# Fitting an antibody to a basic patch on very short patch repair endonuclease

A surface crowded with arginine and lysine poses an awkward chemical problem. These long, flexible, positively charged side chains are comfortable in water, and a binder that covers them must make up for the water it displaces. The site considered here, on the bacterial very short patch repair endonuclease, mixes such residues with nonpolar side chains on a helix and the exposed backbone of a loop. The binder is an antibody Fv.

Target sequence: MADIFTKKKRSQIMASISGKETKQEIAVRSFLFSRGFRFRKNVETLPGKPDIVLPKYKAVIFVNGCFWHGHNCKKAARPTSNTEFWNTKISGNMERDSRVESELKQSGWKVFTVWNCELNNKQRFDDTINNLIANLNS

Starting Fv: VH: EVQLQQSGPELVKPGASVKMSCKASGYTFTDYDMNWVKQSHGKSLEWIGRIDPEIGAAFYNQKFKGKATLTVDKSSRTAHMELRSLTSADSALYFCVREIFTPPGVFDYWGQGTTVTVSS VL: DILLTQSPAILSVSPGERVSFSCRASQSVEDYLHWYQQRTNGSPRLVIKYASKLESGIPSRFSGSGSGTDFTLSINSVESEDIADYYCQQGENRTDTFGGGTKLEIK

The two are predicted to dock like this:
Amino acid sequence: MADIFTKKKRSQIMASISGKETKQEIAVRSFLFSRGFRFRKNVETLPGKPDIVLPKYKAVIFVNGCFWHGHNCKKAARPTSNTEFWNTKISGNMERDSRVESELKQSGWKVFTVWNCELNNKQRFDDTINNLIANLNS
Amino acid sequence: EVQLQQSGPELVKPGASVKMSCKASGYTFTDYDMNWVKQSHGKSLEWIGRIDPEIGAAFYNQKFKGKATLTVDKSSRTAHMELRSLTSADSALYFCVREIFTPPGVFDYWGQGTTVTVSS
Amino acid sequence: DILLTQSPAILSVSPGERVSFSCRASQSVEDYLHWYQQRTNGSPRLVIKYASKLESGIPSRFSGSGSGTDFTLSINSVESEDIADYYCQQGENRTDTFGGGTKLEIK
């Protein structure tokens, strides 16, 4: 028995992950907005529809879930069951992410990615976003 | 038709607080930042701050930190500004203003203003 | 903060004359400089955005020019309805500031 999750259980797991990632995205937006940064959300004309677009800095920010985007950390550990299914989904996302990043950089955009494991407590959140802010001006 | 309808005039005593409202209609309330601007008797304009009505986050002119608090009620499409610890220097006309998203900083629709008079 | 300096404080002209309003920024704002008209007892109204773009519904006698630090609003033939206060505003990334205003009067 490689896959221990029912279809209903998998849907519940996905909904929980999506809700947490949505809260982290809002937290990043709120942190930036409260410091005076101006941005547009989900600009459909840009490759990958970045979560945050900072036109003044010619920069975009992706707030990525570690599991779905294949981050090399504990939260991105791939399931040991149904590995063909999960590897195909995650590898497809990683390939798309790489292509999107290349397209944006070729168009002159700075591309920043923050991962949900970098945002999982107050200290890491502040360190990660303040470092991102410092690099916006470069 | 975009409209920003502000609450009526306020006559208040020094040291009190006042909370004024700005009801938006004719557009999607959460798509545009709401700004507040003070106009003093000398007609000078000062930007107080702005709020993102989708997420409720606000950013203030440093001069107005601790004086002004910006909030929104999405269900009624209403923005609010509270001014606290009022002095005669706070007597002014206060506007709510919608901002165009790109580039930020263009104020395309203004409310009619709320007059605040602080007197003993 | 970016300081915006408007001059002169008062412009007095006859109907039909051309007038120009000056706004100078303490540092470059590129073309993120906007102009507003405020008639007596009225709210400010956007006239020119992005230094030179005429707002919809504003008469074509209004124009704007400049970039960087020096900006001009012009009315090529003043009408009595143009009697108002005129303000420049910069829309930079973090804070917004206004100029001190220029009052247009008719002689």
């Amino acid at each position: 028995m490689a896959d221990i999750f029912t279809k209903k259980k998998r849907s519940q797991i996905m909904a929980s992950i999506s809700g947490k990632e949505t809260k982290q995205e809002i937290a990043v937006r709120s942190f930036l907005f409260s410091r005076g940064f101006r941005f547009r959300k989900n600009v459909e004309t840009l490759p990958g529809k970045p979560d945050i677009v900072l036109p003044k800095y010619k920069a975009v920010i992706f707030v990525n879930g570690c599991f779905w985007h294949g981050h090399n950390c504990k939260k991105a550990a791939r399931p040991t069951s149904n590995t063909e299914f999960w590897n195909t989904k995650i590898s497809g996302n990683m390939e798309r992410d790489s292509r999107v990043e290349s397209e944006l950089k070729q168009s002159g955009w700075k591309v920043f990615t923050v991962w949900n494991c970098e945002l999982n407590n107050k200290q890491r959140f502040d360190d990660t976003i303040n470092n991102l802010i410092a690099n916006l001006n470069s | 038709e975009v409209q920003l309808q502000q609450s009526g005039p306020e006559l208040v005593k020094p040291g009190a607080s006042v909370k004024m409202s700005c009801k938006a209609s004719g557009y999607t309330f959460t798509d545009y930042d709401m700004n507040w601007v003070k106009q003093s008797h000398g007609k000078s304009l000062e930007w107080i701050g702005r709020i993102d009505p989708e997420i409720g986050a606000a950013f203030y002119n440093q001069k107005f930190k601790g004086k002004a608090t910006l909030t929104v009620d999405k269900s009624s499409r209403t923005a609010h500004m509270e001014l606290r610890s009022l002095t005669s220097a706070d007597s002014a006309l206060y506007f709510c203003v919608r901002e165009i998203f790109t580039p930020p900083g263009v104020f395309d629709y203004w409310g009619q203003g709320t007059t605040v008079t602080v007197s003993s | 903060d970016i300081l915006l300096t408007q001059s002169p404080a008062i412009l007095s002209v006859s109907p039909g004359e051309r007038v120009s309003f000056s706004c100078r920024a303490s540092q470059s704002v590129e073309d993120y400089l906007h102009w507003y008209q405020q008639r007596t007892n009225g709210s400010p109204r956007l006239v020119i955005k992005y230094a030179s773009k005429l707002e919809s519904g504003i008469p074509s006698r209004f124009s704007g020019s400049g970039s960087g630090t020096d900006f001009t609003l012009s009315i090529n033939s003043v009408e009595s309805e143009d009697i108002a206060d005129y303000y420049c505003q910069q829309g930079e990334n973090r804070t917004d500031t206004f100029g001190g205003g220029t009052k247009l009067e008719i002689k």

Binder residues are marked HC for heavy chain or LC for light chain, and numbering runs sequentially along each chain instead of following an antibody scheme. Every structure and verdict here comes from computation, with no affinity measured.

In the starting model, HC D33, R50, D52, A57 and F59 gather around target F33, while HC I55 lies along the same helix. Salt bridges join HC D33 and E99 to target R38, HC E54 to target K41, and LC E92 to target K56. Each mutant is compared with the parent, meaning the best design so far.

## 1. HC E54T and HC T102G

Combining HC E54T in CDR-H2 with HC T102G in CDR-H3 reduces predicted binding. The glutamate rests against target K41 and pairs with its charge, whereas the shorter, neutral threonine hardly reaches it. Glycine gives up the hydrogen bond and packing that HC T102 offers target R40. Meanwhile, target R38 trades its salt bridge with HC D33 for one with LC D96. Either mutation could be responsible, and the starting design remains the parent.

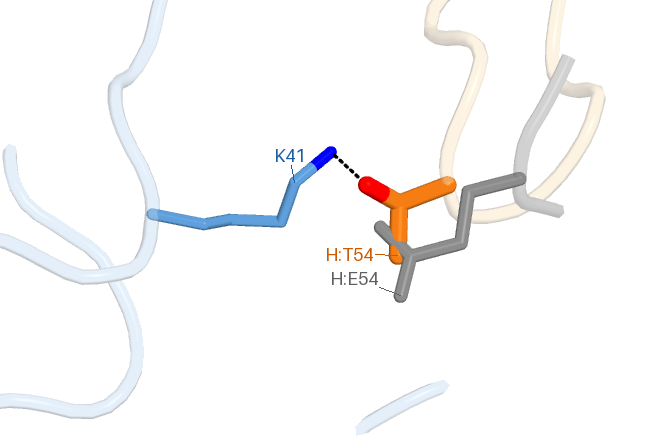
HC E54T beside target K41, with the old side chain in gray, the new one in orange and the target in blue. Throughout, dashed lines are the polar contacts of just the one model drawn; a bond that most other predictions lack is treated as absent in the text.

## 2. HC T102D

HC T102D is expected to enhance affinity. Local contacts do not explain this, since the threonine's hydrogen bond to target R40 disappears and the aspartate finds no consistent partner in this model.

Elsewhere, HC D52 and E54 gain salt bridges to target R29 and HC F101 meets target K41, although HC D33 loses its bridge to target R38. Extra negative charge may help the antibody settle against this positive surface. The mutation is carried forward.

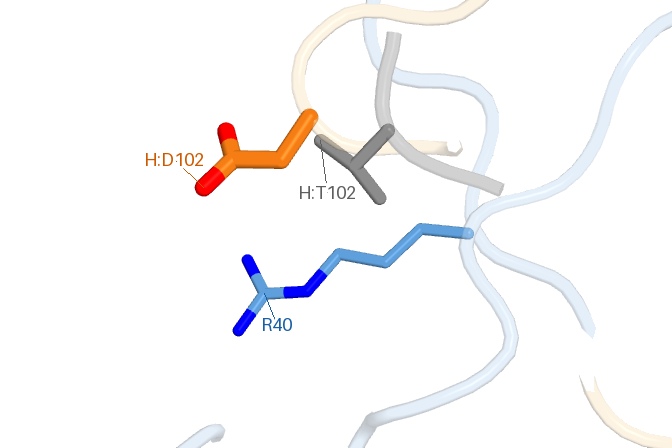
HC T102D shown with target R40.

## 3. HC F101L

With HC F101L in CDR-H3, predicted binding is essentially unchanged. Leucine leans against target K41 as phenylalanine does, which suggests that this contact has no particular need of an aromatic ring. The parent keeps its phenylalanine.

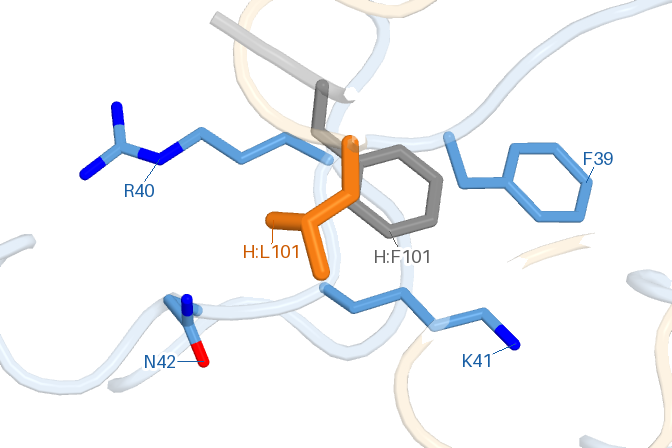
HC F101L alongside target F39, R40, K41 and N42.

## 4. HC E54V

The HC E54V mutant is inferior by the score. In the parent, this glutamate forms salt bridges with both target R29 and K41. Valine only grazes R29 and can compensate neither charge. Together with the earlier threonine mutant, this suggests that the position benefits from a carboxylate, and here no second mutation clouds the comparison. HC E54 stays.

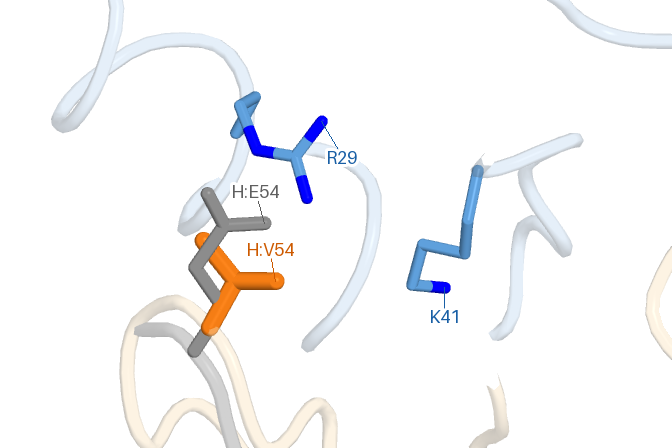
HC E54V with target R29 and K41.

## 5. LC E92L

LC E92L, in CDR-L3, greatly reduces predicted binding. The parent's glutamate holds target K56 in two ways, by a salt bridge from its side chain and a hydrogen bond through its backbone. The leucine mutant cannot be placed reliably on the target, so there are no new contacts to interpret. A bulky hydrocarbon may be poorly tolerated in this polar corner, but that is conjecture. The parent is retained.

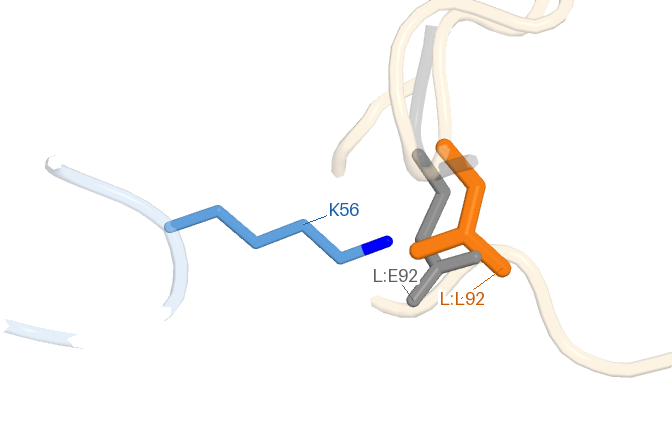
LC E92L near target K56, with the mutant laid onto the parent's pose.

## 6. HC F101E

Introducing HC F101E improves predicted binding. Where phenylalanine touches only target K41, glutamate lies against both K41 and N42. The gain comes despite the loss of the salt bridge between HC E54 and target K41.

Since leucine makes no difference here, a reasonable inference is that a lysine and an asparagine are better matched by a polar, acidic neighbor than by either hydrophobic one. This mutant becomes the parent, now carrying HC F101E and T102D.

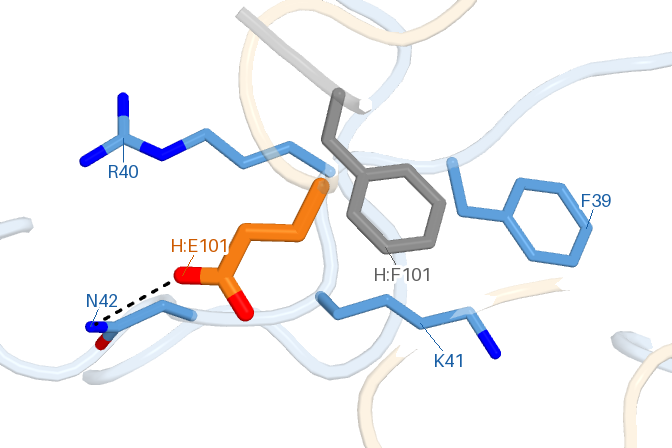
HC F101E shown with target F39, R40, K41 and N42.

## 7. HC P104V

HC P104V, farther along CDR-H3, leaves predicted binding about where it is. Proline sits against target R38 and P55, while valine only brushes R38. Other residues take up contacts: HC E99 with target R38, and HC P103 with target R38 and F39.

However, HC E101 slips off target K41, and HC D102 loses the packing and salt bridge that it makes with target R40 in the current parent. Gains and losses appear to cancel, and the valine is not adopted.

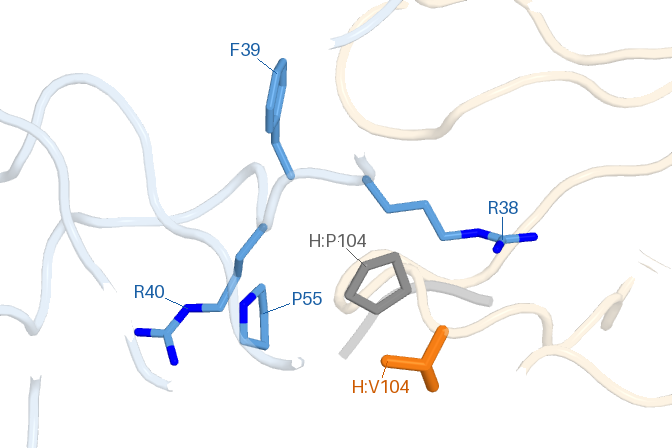
HC P104V with target R38, F39, R40 and P55.

## 8. LC E92P

The LC E92P mutant is expected to be a much weaker binder. Both links to target K56 vanish, leaving proline with only a glancing contact to target R38. The disturbance spreads, as HC F59 leaves target S34 and HC D33 replaces LC D96 in a salt bridge with target R38.

Proline has no amide hydrogen and restricts the backbone's angles, so it may deny the loop the shape needed to meet target K56. The mutation is dropped.

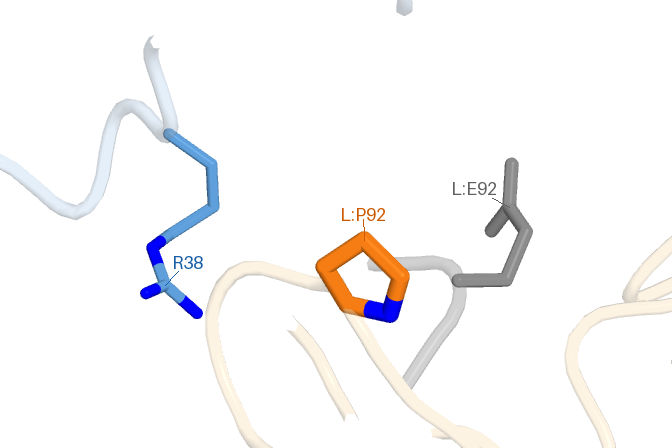
LC E92P near target R38, with the parent laid onto the mutant's pose.

## 9. HC P103V and LC N93K

Together, HC P103V in CDR-H3 and LC N93K in CDR-L3 are expected to reduce affinity. Direct contacts say little about why. HC position 103 has no lasting contact before or after, and LC position 93 stays at the fringe of target R38 and K56.

HC D102 loses its hold on target R40, but that also happens with HC P104V at no net cost. The lysine may be repelled by its positive neighbors, or removing proline may loosen CDR-H3. The effects cannot be separated, and neither mutation is kept.

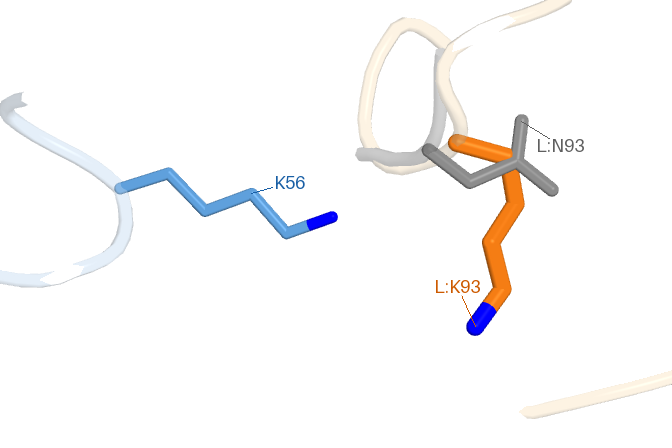
LC N93K beside target K56.

## 10. LC E92G

Predicted binding holds roughly steady with LC E92G. Glycine forfeits the salt bridge to target K56 but preserves the backbone hydrogen bond.

This comparison is informative because leucine, proline and glycine all remove the charge, yet only the first two are damaging. The position probably depends more on backbone placement than on its carboxylate, with glycine allowing an arrangement that a bulky hydrophobe or a rigid ring disturbs. The parent continues with LC E92.

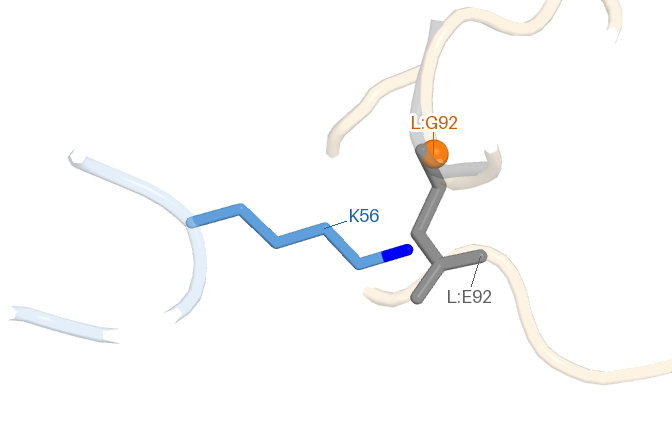
LC E92G shown with target K56.

## 11. HC D33N and LC G91D

A mutant bearing HC D33N in CDR-H1 and LC G91D in CDR-L3 is superior by the score. HC N33 stays against target F33 but gives up the salt bridge that the parent's aspartate now makes with target K41. That lysine instead pairs with HC E54 and gains hydrogen bonds with HC T30 and E101.

LC G91 scarcely meets target R38, whereas the new aspartate engages target K56 through both a backbone hydrogen bond and a salt bridge, and LC E92 loses its own bridge there. Both lysines may now have better placed partners, though neither mutation can be credited alone. Both pass into the new parent.

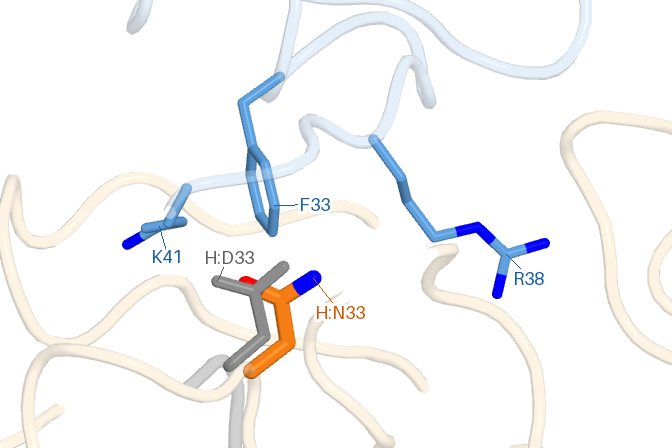
HC D33N with target F33, R38 and K41.

## 12. HC D52N

HC D52N, in CDR-H2, sharply reduces predicted binding. The aspartate lies against target F33 and forms a salt bridge with target K41. Asparagine does neither and merely skims target S34. The hydrogen bonds from HC T30 and E101 to target K41 also disappear, as does the contact between HC A57 and target S30.

The two side chains are nearly the same size, so the charge or hydrogen-bonding pattern of the carboxylate probably organizes this region. HC D52 is retained.

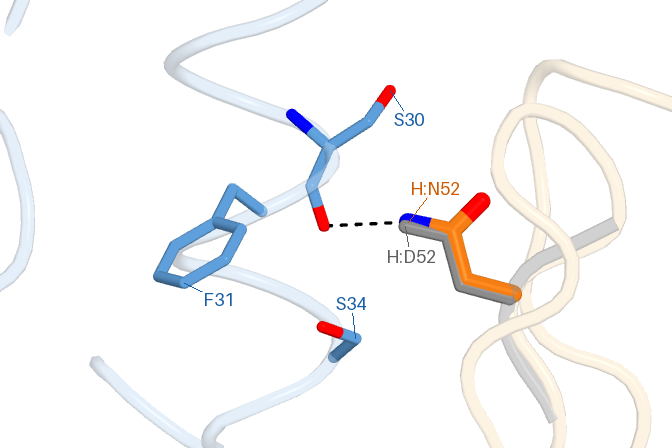
HC D52N near target S30, F31 and S34, with the parent laid onto the mutant's pose.

## 13. LC D91E

LC D91E makes no appreciable difference to predicted binding. Glutamate reproduces both the backbone hydrogen bond and the salt bridge to target K56, whose flexibility may accommodate the extra methylene. Target R38 gains packing from HC E99 and loses a hydrogen bond with the backbone of LC N93. The aspartate stays in the parent.

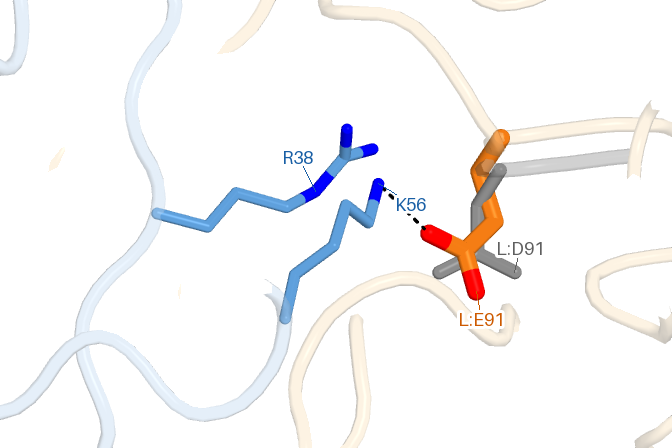
LC D91E alongside target R38 and K56.

## 14. HC P104E

HC P104E is expected to give a weaker binder. In this parent, proline contacts target R38 and F39, while glutamate keeps only R38 and forms no salt bridge with it. HC E101 also loses its packing against target N42, and HC P103 parts from target P55.

Valine is tolerated here in an earlier parent, so the ring itself seems dispensable. More plausibly, the spot suits a compact nonpolar side chain better than a long charged one. The mutation is not kept.

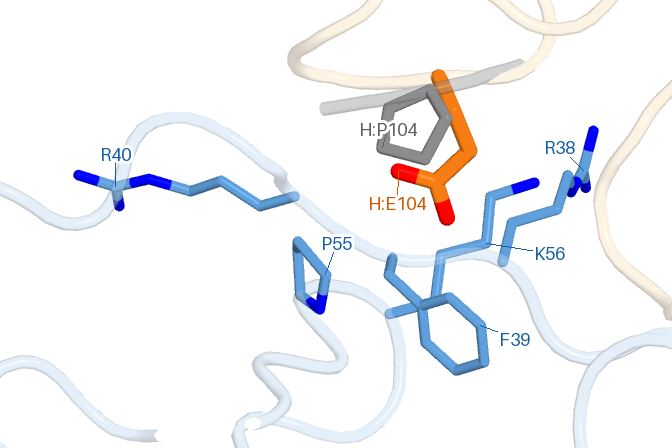
HC P104E with target R38, F39, R40, P55 and K56.

## What this target wants from a binder

The best design is mutant 11, which carries HC D33N, HC F101E, HC T102D and LC G91D. Its predicted binding is greatly improved over the start, and its interface is modelled with confidence.

Final Fv: VH: EVQLQQSGPELVKPGASVKMSCKASGYTFTDYNMNWVKQSHGKSLEWIGRIDPEIGAAFYNQKFKGKATLTVDKSSRTAHMELRSLTSADSALYFCVREIEDPPGVFDYWGQGTTVTVSS VL: DILLTQSPAILSVSPGERVSFSCRASQSVEDYLHWYQQRTNGSPRLVIKYASKLESGIPSRFSGSGSGTDFTLSINSVESEDIADYYCQQDENRTDTFGGGTKLEIK

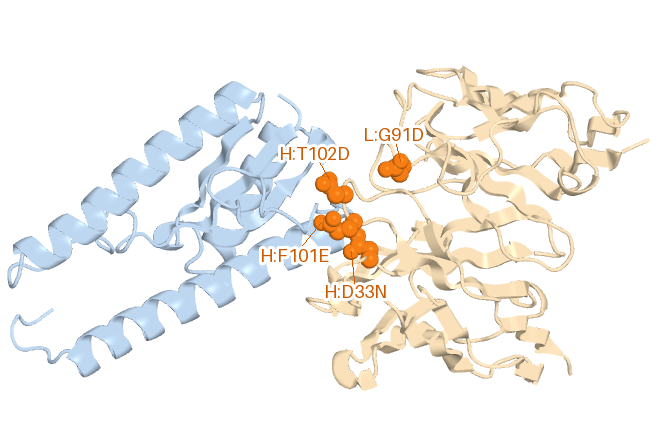
The whole final complex, with the target in pale blue, the binder in pale orange and the side chains that differ from the start as orange spheres.

The predictions favor acidic side chains placed to meet the target's positive charges. HC D52 and E54 serve target K41, with the glutamate also reaching target R29. HC E99 and LC D96 pair with target R38, and HC D102 with target R40, while HC E101 hydrogen-bonds to the backbone of target K41 and N42. At LC position 91, either aspartate or glutamate suits target K56.

Packing completes the modelled interface. HC N33, R50, D52 and A57 surround target F33, and HC I55 and F59 cover neighboring parts of the helix, although most of these positions are untested. HC position 104 does best with a compact nonpolar residue, and LC position 92 with one that preserves its backbone hydrogen bond, such as glutamate or glycine.

The predictions argue against neutralizing HC D52 or E54, placing leucine or proline at LC position 92, and combining HC P103V with LC N93K. They also discourage adding acid indiscriminately: as HC P104E suggests, even on this basic surface a new carboxylate can cost more in fit than it returns in attraction.